# Side-chain replacements in a nanobody against 6-carboxy-5,6,7,8-tetrahydropterin synthase

The target is 6-carboxy-5,6,7,8-tetrahydropterin synthase from Planctomycetota: MAAMLLTREFSFEAAHHLTKLPSGPEPVHGHTWRLNVTLEGPVQPDGMVFDFVKLGDVVEKKVLKKLDHADLNRVVANPSAERVALWVWKQLEALPLLSAVQVWECEGCSVTYRGEREKERV

The starting nanobody, numbered sequentially along its chain: EVQLVESGGGLVQAGGSLRLSCVASGIDFDLSFAAWYRQPPGNERDWVATIFQEYIKYADSVKGRFTVSRDNAKNTLYLQMNSLEPEDTATYYCWDFDDVIWGQGTLVTVSS

Predicted complex (target, then binder):
Amino acid sequence: MAAMLLTREFSFEAAHHLTKLPSGPEPVHGHTWRLNVTLEGPVQPDGMVFDFVKLGDVVEKKVLKKLDHADLNRVVANPSAERVALWVWKQLEALPLLSAVQVWECEGCSVTYRGEREKERV
Amino acid sequence: EVQLVESGGGLVQAGGSLRLSCVASGIDFDLSFAAWYRQPPGNERDWVATIFQEYIKYADSVKGRFTVSRDNAKNTLYLQMNSLEPEDTATYYCWDFDDVIWGQGTLVTVSS
Repeated sequence: MAAMLLTREFSFEAAHHLTKLPSGPEPVHGHTWRLNVTLEGPVQPDGMVFDFVKLGDVVEKKVLKKLDHADLNRVVANPSAERVALWVWKQLEALPLLSAVQVWECEGCSVTYRGEREKERV
Repeated sequence: EVQLVESGGGLVQAGGSLRLSCVASGIDFDLSFAAWYRQPPGNERDWVATIFQEYIKYADSVKGRFTVSRDNAKNTLYLQMNSLEPEDTATYYCWDFDDVIWGQGTLVTVSS
């Protein structure tokens, strides 16, 4: 059975600031965040791994409603890209095929979290 | 109109078992992304288990003790809870993704 990775891309506008830097807290600043959510699984008899529209609805309701146009510091403690990715994973943990969450804080700067996968130690 | 009705909760001693039911109307659980959540007193709702087609996934805290199943003819989702612990005390909710509506919940109290 062929397994495939299904990825849906999202973006949101949010402010944040890091609070635990060696130089002290940074100023609050806002920008566009990008988010990829990846599911992994076999192609089902209906020809899909998972419905893209349904995935979009889950992410909208569980993640984007809380983050978009928000101050991330009110949602995620010390919201680095890494902590945002972990938080997003937690919101989506009910998805049975969840394989990866990838977060861009800026163009060219991303973090990918693949869950508690010990085989990911490369 | 979508409606989810949970039942089967009650008071049970630690080590005991309960079977919860969630009857749905207005949606078809057969093709739905359906789940059980629970809300311990004074806490946020926590995910317990998911069923989607033949895929079943459990939270680590209940794995091996709880079993989710579905009866498509009755459009009913079940949660079999075995080896109950006081930490399992919560209001249990079924949830269907397509509707974003929670039922009223059913209270499970596990005494020591």

All structures and binding effects here are predictions from computer models, not measurements.

## Glutamate 54 to alanine, tyrosine 55 to valine, lysine 57 to leucine

Predicted binding by this variant trails that of the starting design, which remains the current lead. In the binder's CDR2 loop, Tyr55 rests against the target's Pro42 and Leu97, Lys57 donates a hydrogen bond to the backbone of target Glu93, and Glu54 has no consistent partner. Leucine cannot supply that bond, but the variant's placement is too uncertain to identify a cause.

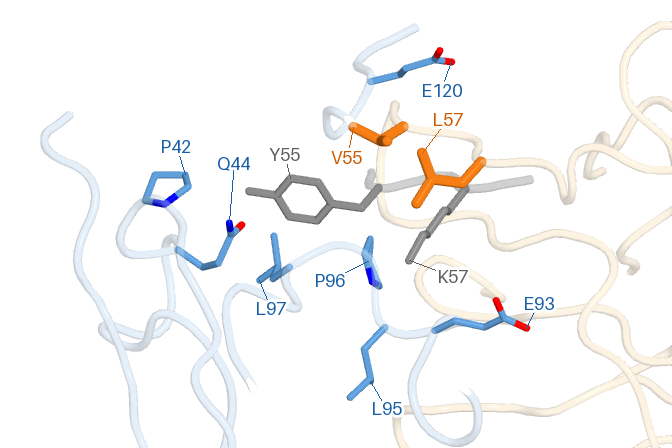
Leucine 57 and valine 55 near target Pro42, Glu93 and Leu97, with old side chains gray, new ones orange and target residues blue. These views use one predicted model apiece and draw its polar contacts as dashes; a bond that most other predictions lack is treated as absent in the text.

## Leucine 31 to valine, threonine 50 to asparagine, tyrosine 55 to histidine

Against the current lead, this variant is predicted to be much weaker. The binder's Leu31, in CDR1, has no regular contact, while Thr50, in CDR2, hydrogen-bonds to the backbone of target Ala94 and touches Pro96. Asparagine and histidine both bring more polar character to a greasy patch, a possible cost, though no reliable pose emerges.

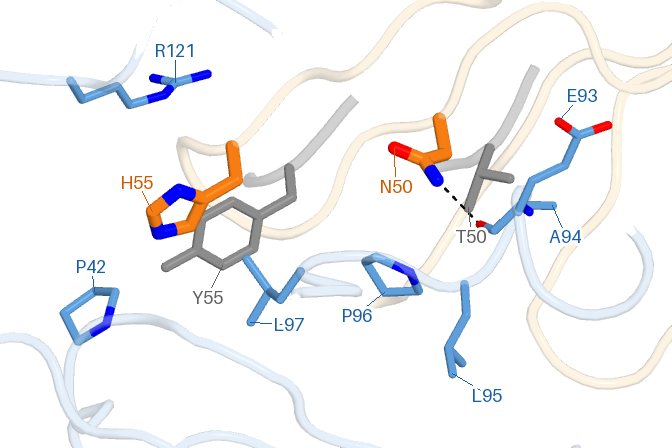
Asparagine 50 and histidine 55 near target Pro42, Ala94, Pro96 and Leu97.

## Threonine 50 to asparagine, tyrosine 55 to glutamine, aspartate 98 to threonine

For this trio, computed binding is far lower. Besides altering the same two CDR2 positions, it removes the charge that lets the binder's Asp98, in CDR3, form a salt bridge with target Lys54. The model cannot place the variant with confidence.

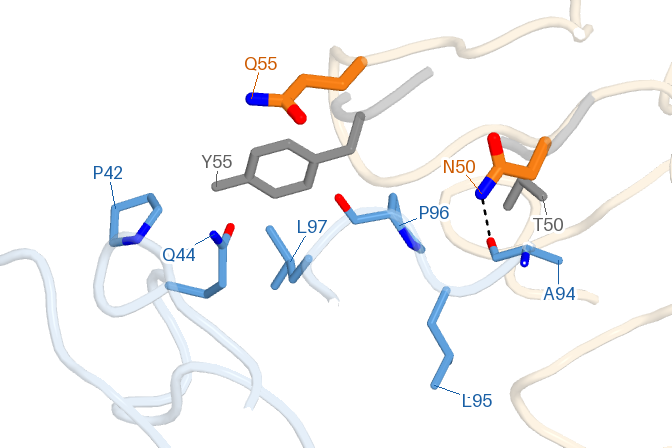
Asparagine 50 and glutamine 55 near target Pro42, Ala94, Pro96 and Leu97.

## Phenylalanine 33 to tryptophan, lysine 57 to arginine, aspartate 98 to glutamine

Grafting these replacements onto the current lead greatly loosens its predicted grip. The binder's Phe33, in CDR1, nestles against the target's Phe50, Leu95 and Pro96. Tryptophan may crowd that spot, and neutral glutamine cannot keep the salt bridge, but there is no dependable pose to confirm either explanation.

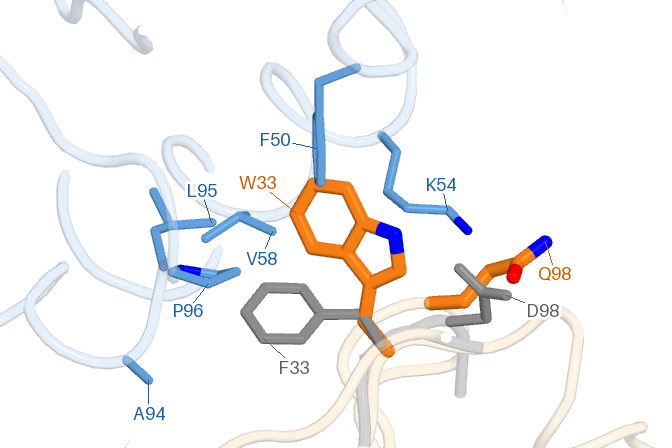
Tryptophan 33 and glutamine 98, laid onto the earlier design's pose, near target Phe50, Lys54, Leu95 and Pro96.

## Glutamine 53 to glutamate, tyrosine 55 to lysine, lysine 57 to arginine

Modelled binding by this variant falls far behind the current lead's. The binder's Gln53, in CDR2, only grazes target Gln44. Lysine at 55 would bring a charge toward the target's nonpolar Pro42 and Leu97, plausibly a poor match, although the new contacts remain unresolved.

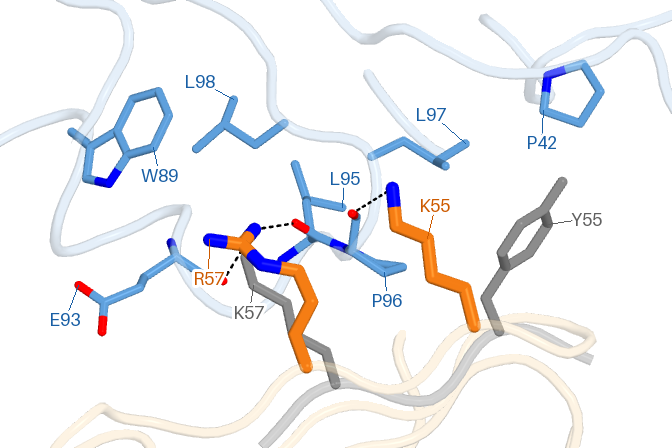
Arginine 57 and lysine 55 near target Pro42, Glu93, Pro96 and Leu97.

## Leucine 31 to glutamate, threonine 50 to valine, phenylalanine 97 to alanine

Next to the current lead, this combination is much weaker in the prediction. Valine has threonine's shape but lacks the hydroxyl that bonds to target Ala94. Alanine removes the CDR3 ring that lies against the target's helical Lys54 and Val58. Either loss could matter, and no clear pose separates them.

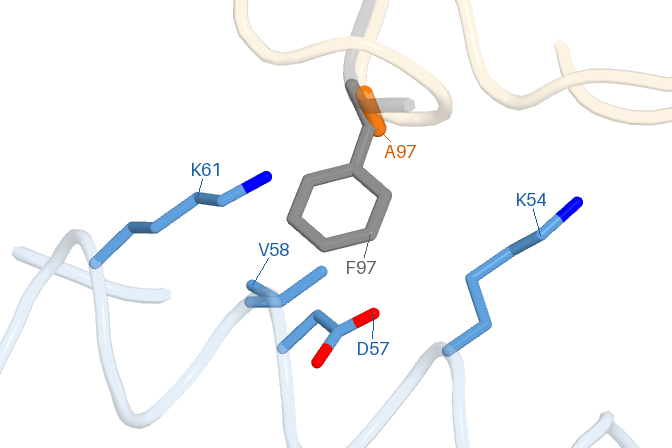
Alanine 97, laid onto the earlier design's pose, near target Lys54, Asp57, Val58 and Lys61.

## Threonine 50 to isoleucine, phenylalanine 97 to leucine, valine 100 to isoleucine

For this variant, expected binding is much lower, and its position on the target is uncertain. The binder's Val100, in CDR3, leans on target Lys61, and the replacements at 97 and 100 both stay hydrophobic. Isoleucine at 50 gives up the hydroxyl, making it a suspect, though an untested one on its own.

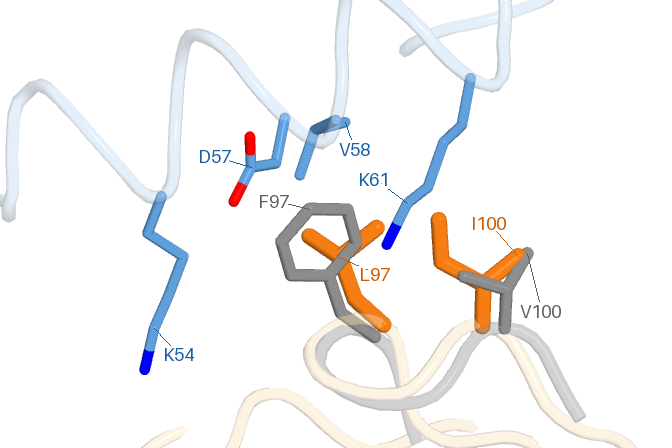
Leucine 97 and isoleucine 100, laid onto the earlier design's pose, near target Lys54, Val58 and Lys61.

## Tyrosine 55 to leucine, isoleucine 56 to threonine, valine 100 to glutamate

Adding these replacements improves the predicted grip, and the variant becomes the current lead. Leu55 leaves target Pro42 and settles against Phe50, Pro96 and Leu97, a nonpolar cluster well suited to leucine. Position 56, in CDR2, has no lasting contact before or after. Glu100 still leans on target Lys61, now bringing a negative charge to a lysine-rich helix.

The binder's Phe52 also gains contact with target Lys54, while Phe97 loses it. Packing and charge may both help, but their shares cannot be separated.

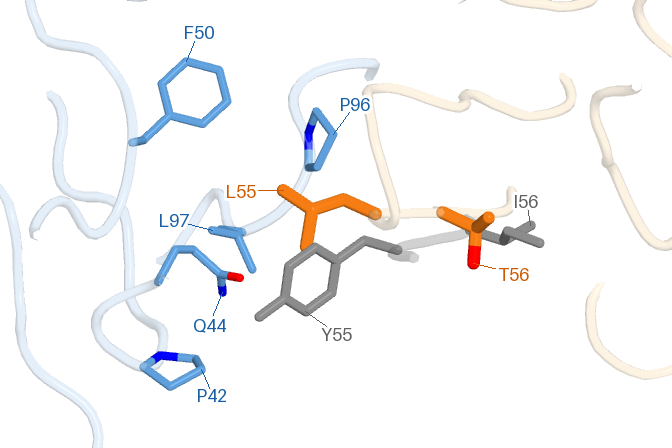
Leucine 55 and threonine 56 near target Pro42, Phe50, Pro96 and Leu97.

## Phenylalanine 33 to tyrosine

Predicted binding by the tyrosine variant trails that of the current lead. The binder's Phe33 now sits against target Val58, Leu95 and Pro96. Tyrosine adds hydrogen bonds to the backbone of Ala94 and Leu95 but loses Val58. The new bonds apparently fail to repay the lost packing and the cost of taking a hydroxyl out of water.

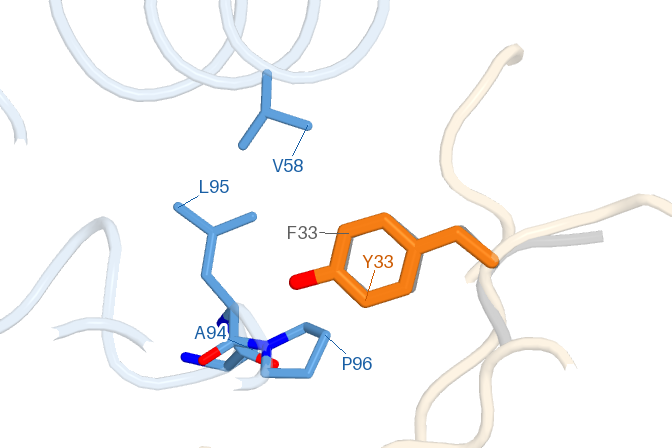
Tyrosine 33 near target Val58, Ala94, Leu95 and Pro96.

## Aspartate 30 to serine

Compared with the current lead, the serine variant is predicted to be stronger, and it takes over. Neither residue at this CDR1 position touches the target consistently, so contacts do not explain the gain.

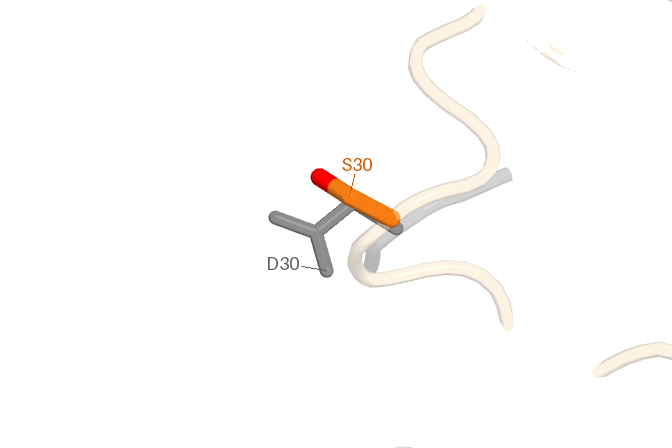
Serine 30, with no target residue close enough to be drawn.

## Leucine 55 to isoleucine, lysine 57 to arginine, aspartate 98 to asparagine

For this set, computed binding is far lower. Ile55 only brushes the target's Pro96 and Leu97, where leucine packed. Arg57 trades lysine's bonds to the backbone of target Glu93 and Leu95 for one to Leu98. Asn98 loses the salt bridge with target Lys54 and a backbone bond to Lys61, making a backbone bond to Lys54 instead.

The whole binder shifts, drawing its Phe33 off target Val58 and Leu95 toward Phe50 and Leu97. Chemically mild replacements can together rearrange an interface.

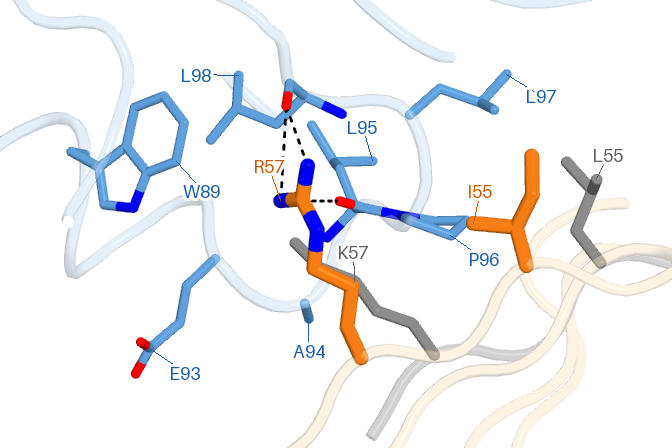
Arginine 57 and isoleucine 55 near target Glu93, Leu95, Pro96, Leu97 and Leu98.

## Aspartate 98 to threonine

Putting threonine here loosens the current lead's modelled grip. The binder's Asp98 pairs with target Lys54 and makes a backbone hydrogen bond to Lys61, whereas threonine scarcely reaches either. The negative charge likely matters, consistent with the poorer predictions for every variant that neutralizes it.

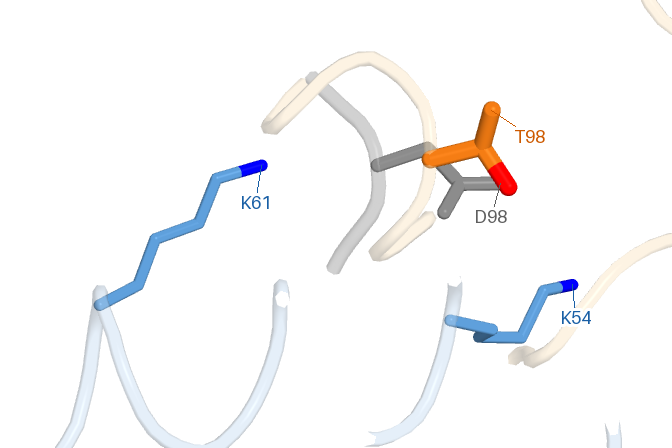
Threonine 98 near target Lys54 and Lys61.

## Phenylalanine 97 to leucine

Predicted binding by the leucine variant resembles that of the current lead, which stays in place. The binder's Phe97 rests on target Lys62, while leucine contacts Val58 and makes a backbone hydrogen bond to Lys61. The exchange seems even, suggesting that this position does not need an aromatic ring.

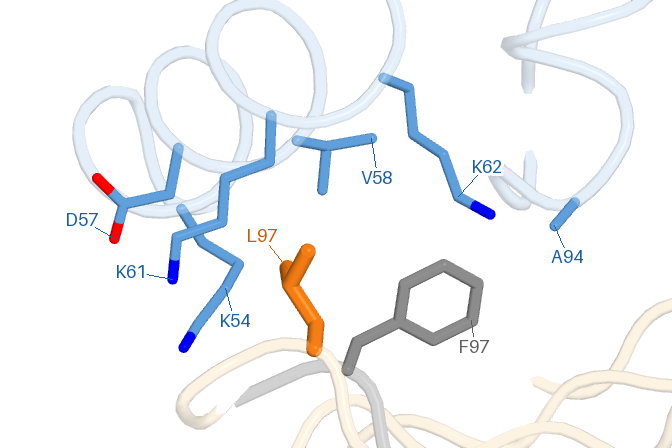
Leucine 97 near target Val58, Lys61 and Lys62.

## Lysine 57 to arginine

Against the current lead, arginine alone is weaker in the prediction. The binder's Lys57 bonds to the backbone of both Glu93 and Leu95 on the target. Arginine keeps the Glu93 bond and touches Pro96, but loses the Leu95 bond. Lysine's compact tip probably fits these carbonyls better than a broad, flat guanidinium group.

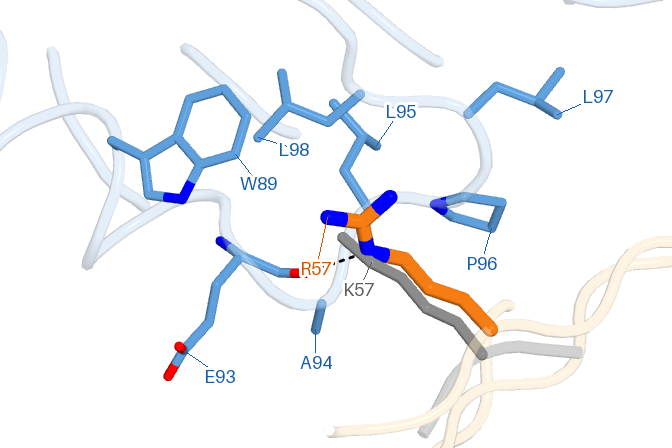
Arginine 57 near target Glu93, Leu95 and Pro96.

## Phenylalanine 52 to valine, glutamate 54 to glycine, phenylalanine 97 to leucine

For this variant, predicted binding is higher, making it the current lead. In CDR2, Val52 keeps contact with target Phe50 and exchanges Lys54 for Pro96, while position 54 still has no steady partner. The binder's Leu97 lies along target Asp57, Val58 and Lys61, with a backbone bond to Lys61.

Elsewhere on the binder, Phe33 gains target Ala94, Tyr37 hydrogen-bonds to Lys62, and Trp95 packs against that same lysine. Smaller side chains may let the surfaces seat more closely. Since leucine alone made little difference, the gain probably involves the CDR2 replacements or the combination.

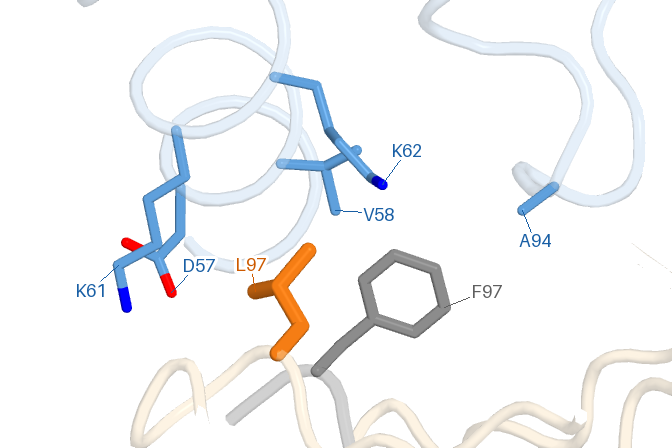
Leucine 97 near target Asp57, Val58, Lys61 and Lys62.

## Phenylalanine 33 to methionine, glutamine 53 to lysine, tryptophan 95 to glutamine

Grafting these onto the current lead sharply loosens its predicted grip. Met33 keeps target Val58 but abandons Ala94, Leu95 and Pro96 for Phe50 and Lys54. Gln95, in CDR3, hardly touches the target Lys62 that tryptophan covered, and the binder's Leu55 and Leu97 lose some packing too. Lys53 turns a glancing contact into a salt bridge with target Asp46, apparently too little compensation.

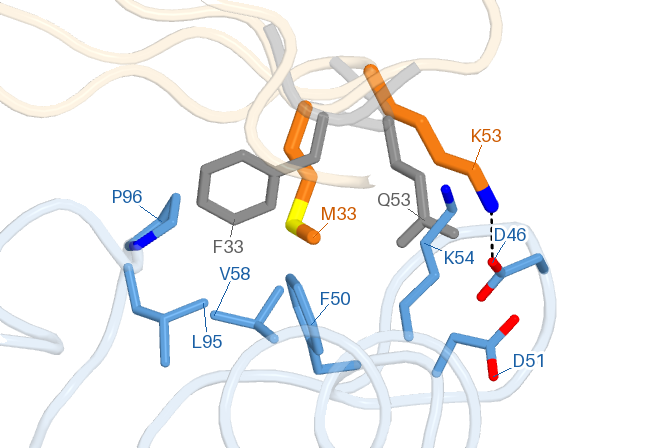
Methionine 33 and lysine 53 near target Asp46, Phe50, Val58, Leu95 and Pro96.

## What this target wants from a binder

The best design overall carries Ser30, Val52, Gly54, Leu55, Thr56, Leu97 and Glu100. It is predicted to bind far better than the starting nanobody, with moderate confidence in the modelled interface.

Its sequence: EVQLVESGGGLVQAGGSLRLSCVASGIDFSLSFAAWYRQPPGNERDWVATIVQGLTKYADSVKGRFTVSRDNAKNTLYLQMNSLEPEDTATYYCWDLDDEIWGQGTLVTVSS

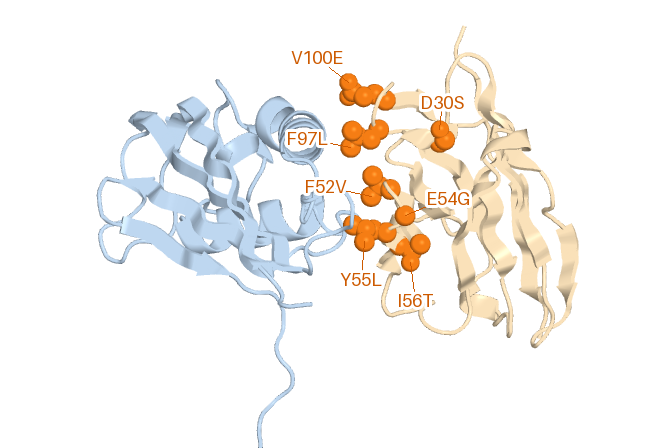
The final complex, with the target pale blue, the binder pale orange and side chains that differ from the start as orange spheres.

The predictions favor nonpolar side chains over the target's Phe50, Val58 and Ala94 to Leu97 stretch, supplied by the binder's Phe33, Val52 and Leu55, with framework Trp47 against target Glu93 and Ala94. They also favor donors for that loop's backbone: lysine at binder position 57 and, on less direct evidence, threonine at 50.

Along the target's lysine-rich helix, the models favor acidic partners, with binder Asp98 pairing with Lys54 and Glu100 with Lys65 in the final structure. The binder's Tyr37 and Trp95 meet target Lys62, and position 97 accepts leucine or phenylalanine.

The clearest replacements to avoid, each predicted to weaken binding on its own, are tyrosine at 33, arginine at 57 and threonine at 98. Polar or beta-branched residues at 55, replacements at 50 and glutamine at 95 also look unfavorable, but appear only alongside other changes.